Q: What surface of the target does the binder cover?

A: A mostly helical face of a bacterial site-specific integrase, where aromatic and aliphatic side chains are bordered by charged ones. The structures are computed, and every change in binding is a prediction, not a measurement.

Q: The target's sequence is MLEHYFAKPETVDQIRELWVGEPIEQYVIWLAGQGYAARTVHRLVPIIRRFGEIAWDLGARNLNDLPAYVEPFIEIWMKEHKRRSTKKSRRSSVCRDLKSTVERFLKIVVPEYTGNSKQRRQPFSYHAPAFFSYLRNERGLSEISLARYFLHLRRLEKYLAKESLRKVVAENEEDIV

The starting design, a three-helix minibinder of 63 residues, is MKKEFREFLEKYFDELKEAGGYDDEEMKKRAKSIMELFKDVLIFLGSEESEEYIDVLDEKLNE

Should Y12H, I34Q and D40A go into affinity maturation? Binder Y12 hydrogen-bonds to target H152 and rests on R155, I34 touches H152, and D40 meets F131 and pairs with R139.

A: No; this mutant is predicted to undermine binding. H12 hydrogen-bonds to R155 and Q34 to H152, but alanine cannot keep the R139 salt bridge. That loss may contribute, as may putting polar glutamine in place of isoleucine.

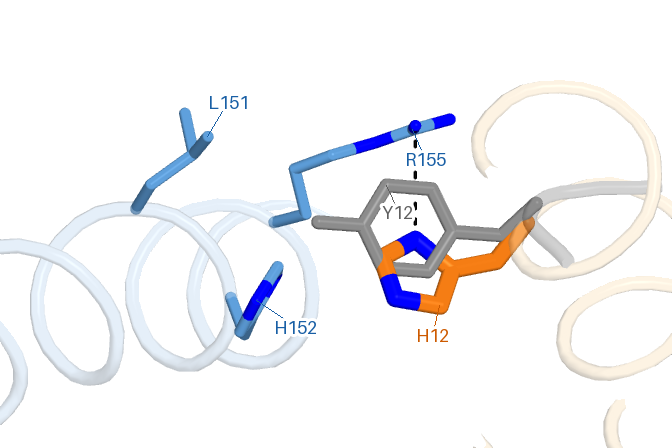
Binder replacement Y12H near target L151, H152 and R155, with the old side chain gray, the new one orange and target residues blue. These views use one predicted model apiece and draw its polar contacts as dashes; the description keeps to bonds found in a majority of the models.

Q: Tell me if F38V, S47Q and E49F compromise binding. F38 lies against target H152, L153 and L156; the other two have no lasting target contact.

A: Yes, predicted binding is severely compromised, and the start remains the incumbent, the best design so far. No reliable pose emerges. Shrinking the central ring to valine could leave a cavity, though the other replacements may share the blame.

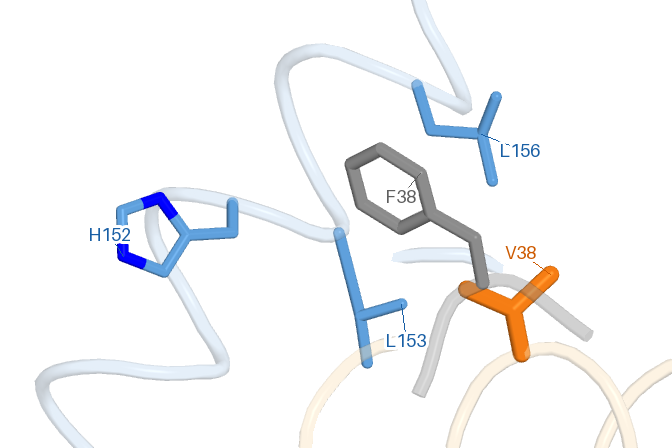
Binder F38V near target H152, L153 and L156.

Q: How do F5W, L37F and E49W affect the bound state? F5 touches target L156 and Y159, L37 touches F131, Y149 and L153, and E49 is free of the target.

A: The modelled bound state is destabilised. W5 keeps the old contacts, F37 adds H152 and W49 reaches L160, but binder F8 loses L156 and F38 loses L153. The larger rings may crowd their neighbours.

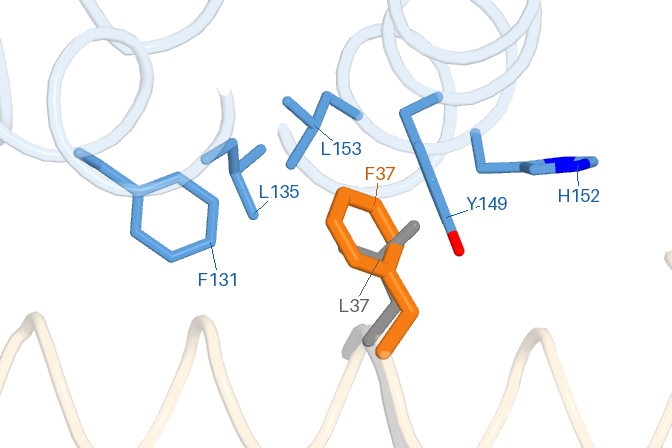
Binder L37F near target F131, L135, Y149, H152 and L153.

Q: Should L16I, R30N and L42E go forward? L16 touches target H152, R30 sits near the similarly charged R148, and L42 grazes L160.

A: No; they are predicted to undermine binding badly. The mutant has no dependable pose. Glutamate at 42 may bring a charge into hydrophobic surroundings, outweighing any relief of repulsion at 30.

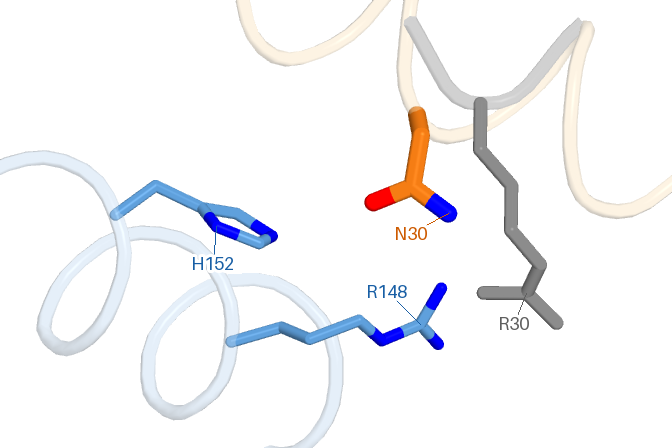
Binder R30N, laid onto the earlier design's pose, near target R148 and H152.

Q: Do F8Y and V41I compromise binding? F8 lies along target R155, L156 and Y159, and V41 meets F124, F131 and L153.

A: No, predicted binding is intact, though about level, so the incumbent stays. I41 keeps valine's partners. Y8 retains Y159 and hydrogen-bonds to the R155 backbone, perhaps offsetting lost packing.

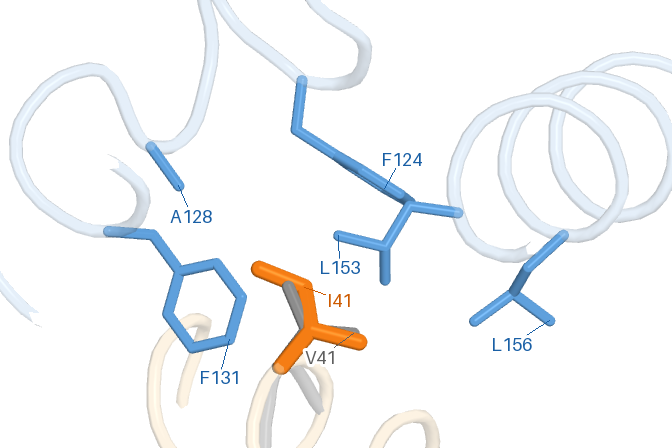
Binder V41I near target F124, F131 and L153, with the old binder laid onto the new pose.

Q: How would you characterise the impact of D40E, V41L and F44M? D40 meets target F131 and R139, V41 meets F124, F131 and L153, and F44 covers A128, A130, F131 and Y134.

A: The predicted bound state is stabilised, and this mutant becomes the incumbent. E40 keeps the salt bridge and adds a hydrogen bond to Y134, L41 keeps the same partners, and M44 settles on A128 and F131. Leucine and flexible methionine may fit this patch more closely, but the credit is shared.

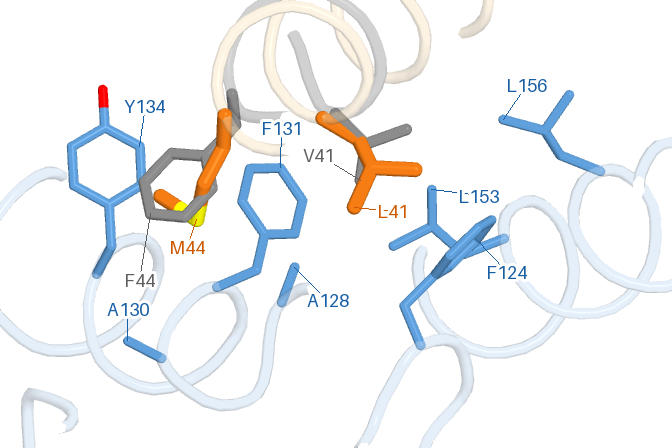
Binder V41L and F44M near target F124, A128, F131, Y134 and L153.

Q: Should F5I, F8M and M44Y go into maturation? F5 and F8 both touch target L156 and Y159, F8 also touches R155, and M44 touches A128 and F131.

A: No; they seem to undermine predicted binding. The pose shifts: I5 loses steady contact, M8 lies against Y159, L160 and L165, and Y44 adds Y134. Binder Y12, L16 and F38 all leave H152, suggesting that the lost rings helped position the first helix.

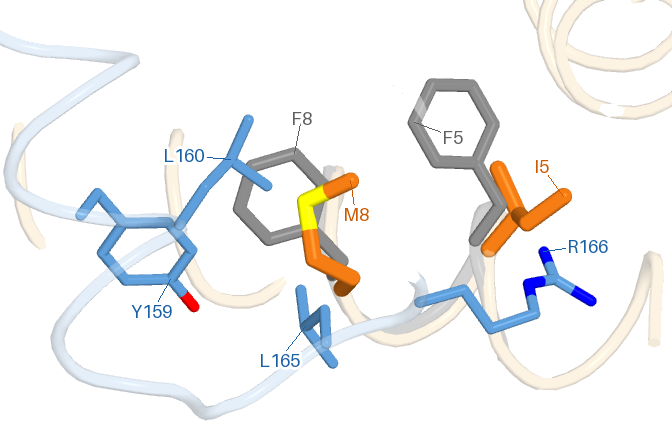
Binder F8M and F5I near target Y159, L160 and L165, with the old binder laid onto the new pose.

Q: Tell me if F8G and Y53W compromise binding. F8 covers target R155, L156 and Y159, while Y53 touches Y159 and L160.

A: Yes, heavily, by prediction. No trustworthy pose is found. Glycine removes the side chain and tends to loosen helices, a plausible cause, although tryptophan's bulk could also matter.

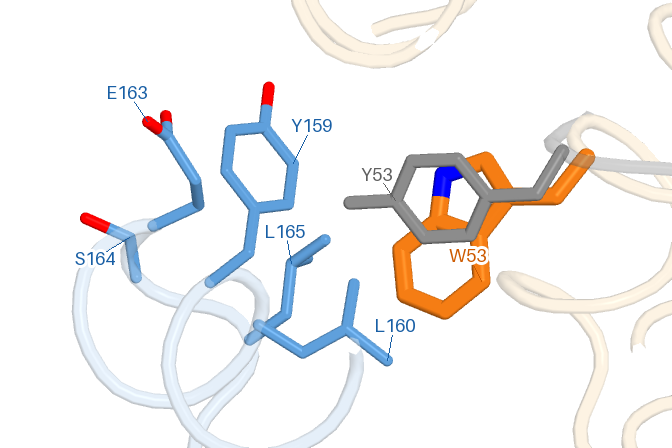
Binder Y53W near target Y159, L160 and E163.

Q: What do F8I, F38Y and S47K do to the bound state? F8 and F38 share target L156, and F38 also meets H152 and L153. S47, in a loop, has no steady partner.

A: The modelled bound state is greatly destabilised. The pose is too uncertain for contacts to explain why. Branched isoleucine may substitute poorly for the flat ring at 8.

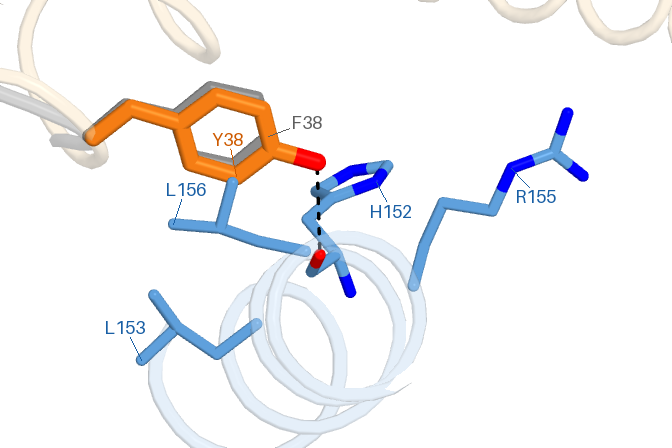
Binder F38Y near target H152, L153, R155 and L156.

Q: Should F8W and I34K be kept? F8 rests on target R155, L156 and Y159, and I34 on H152.

A: No; they are expected to weaken binding. Both new residues keep the old partners, and binder E15 pairs with R155, so the contacts don't explain the decline.

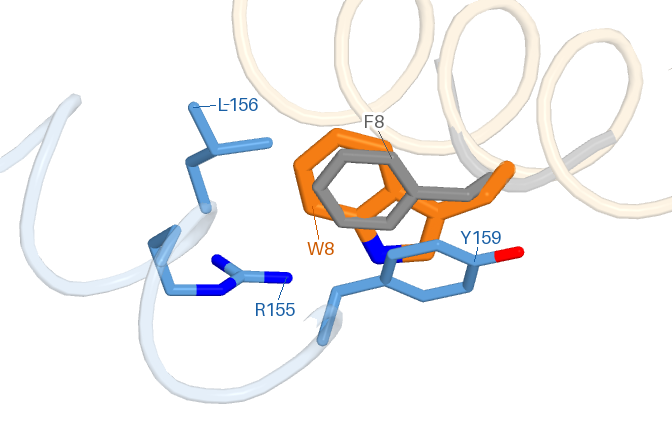
Binder F8W near target R155, L156 and Y159.

Q: Is binding compromised by F8Y with Y53F? F8 has those same partners, and Y53 touches target Y159 and L160.

A: Yes, predicted binding is compromised. Y8 again bonds to the R155 backbone, and F53 adds L165. F8Y was tolerated alongside V41I, which casts suspicion on Y53F, but the incumbent has changed since then.

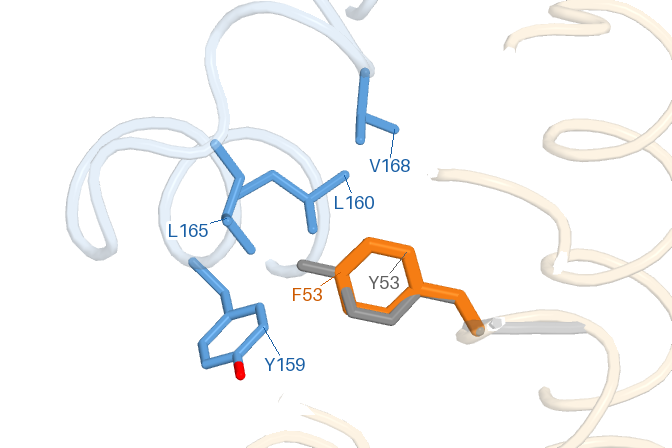
Binder Y53F near target Y159, L160 and L165, with the old binder laid onto the new pose.

Q: How would you characterise the impact of S33E, L42F and E59A? S33 just brushes target Y149, L42 brushes L160, and E59 has no steady contact.

A: The computed bound state is stabilised, giving a new incumbent. E33 forms a salt bridge with R148 and a hydrogen bond with Y149, while F42 lies on L156 and L160. A59 stays off the target. Binder L37 gains L135, though L45 loses F124. Longer side chains at 33 and 42 probably turn marginal contacts into useful ones.

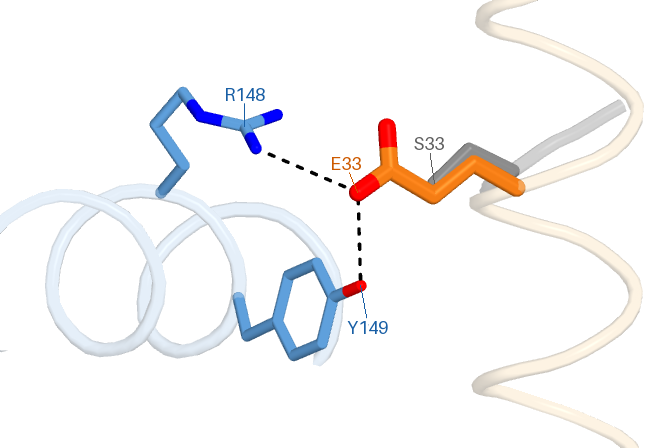
Binder S33E near target R148 and Y149.

Q: Should L41V and M44F, which restore the starting residues, go forward? L41 touches target F124, F131 and L153, and M44 now touches A128, F131 and Y134.

A: No; they are predicted to undermine binding. V41 keeps the same partners, F44 trades A128 for A130, and binder L37 loses L135. Since E40 is unchanged, the leucine and methionine pair appears to matter in its own right.

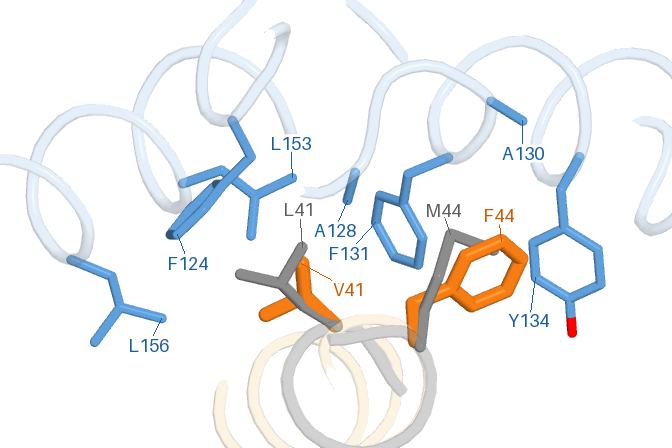
Binder L41V and M44F near target F124, A128, A130, F131, Y134 and L153.

Q: Tell me if E4R, E33D and Y53K compromise binding. E4 skims target Y159, E163 and R166, E33 engages R148 and Y149, and Y53 touches L160.

A: No, predicted binding is about unchanged, and the incumbent stays. R4 lies against R166 despite their like charges, K53 keeps L160, and the shorter D33 loses the salt bridge and hydrogen bond. Either those bonds are dispensable or another replacement compensates.

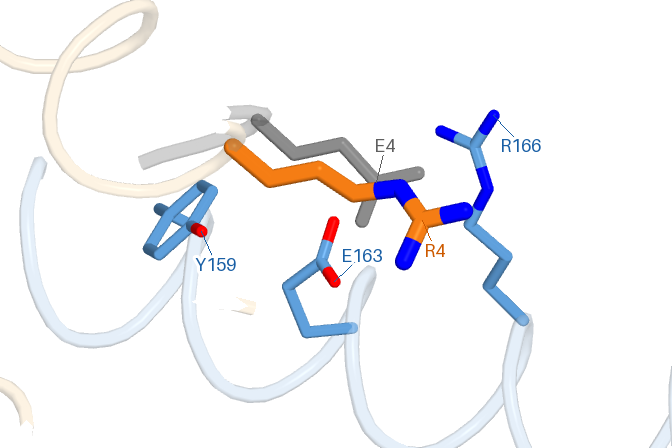
Binder E4R near target Y159, E163 and R166.

Q: How do F38Y and L41I affect the bound state? F38 meets target H152, L153 and L156, and L41 meets F124, F131 and L153.

A: The modelled bound state is essentially unaltered, so neither is kept. Both retain their partners, and Y38 adds a hydrogen bond to the H152 backbone. Tyrosine's tolerance here suggests that F8I or S47K drove the earlier collapse, albeit in a different background.

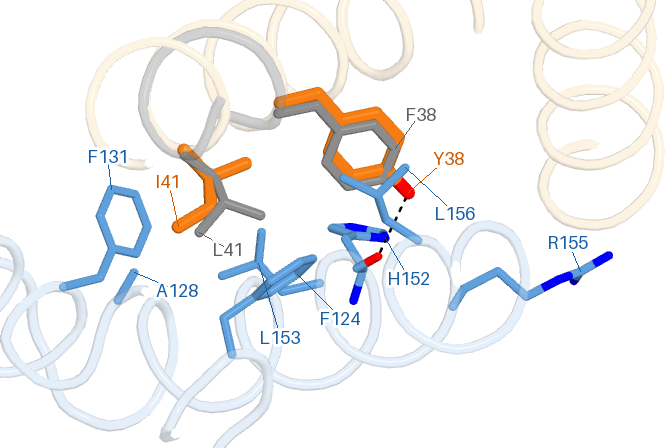
Binder L41I and F38Y near target F124, F131, H152, L153 and L156.

Q: Should K29A and L45I go into maturation? K29 has no lasting target contact, and L45 touches target H127.

A: Yes; they seem to boost predicted binding, and the mutant becomes the incumbent. I45 keeps H127 and regains F124, perhaps because its branching suits that spot. A29 stays off the target, but could help by favouring the helix.

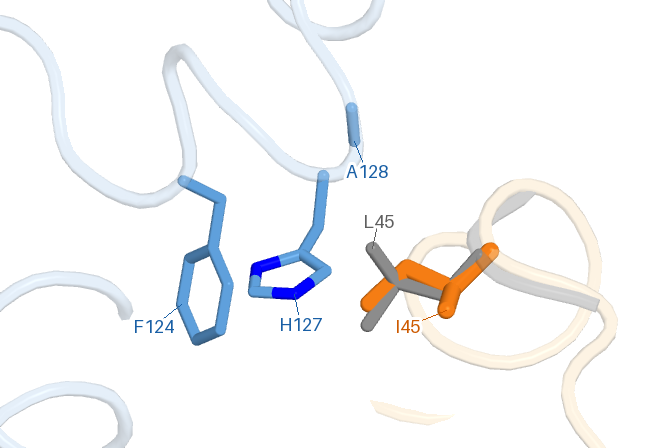
Binder L45I near target F124, H127 and A128, with the old binder laid onto the new pose.

Q: Which design is best overall?

A: That last mutant, carrying K29A, S33E, D40E, V41L, L42F, F44M, L45I and E59A. It is predicted to bind far better than the start, with a confidently modelled interface.

Its sequence is MKKEFREFLEKYFDELKEAGGYDDEEMKARAKEIMELFKELFIMIGSEESEEYIDVLDAKLNE

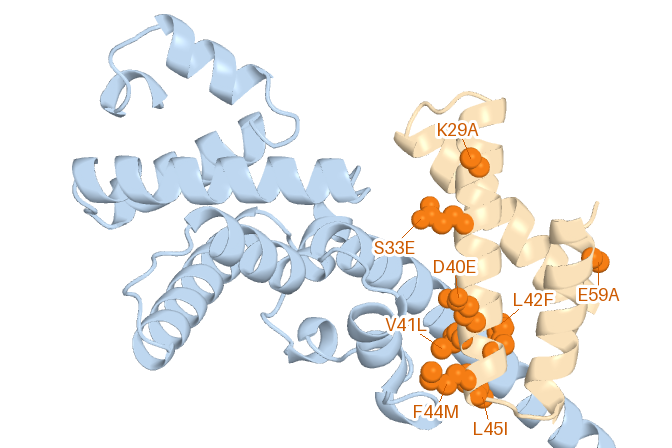
The final complex, with the target pale blue, the binder pale orange and side chains that differ from the start as orange spheres.

Q: What does this target want from a binder?

A: The predictions favor a hydrophobic second helix: L37, L41, M44 and I45 over the target patch around F124, F131 and L153, with aromatic rings at 38 and 42 against L156. On the first helix, they favor F5 and F8 against target L156 and Y159, and Y12 beside H152. At the edges, binder E40 and E33 suit target R139 and R148, though the bridge from 33 may be optional.

Most replacements came in groups, so the warnings are tentative. The predictions disfavor losing the rings at binder positions 5, 8 or 38, putting a charge at 42 or a polar residue at 34, and adding bulk indiscriminately. Every mutant with a new tryptophan fares worse, even where it gains contacts.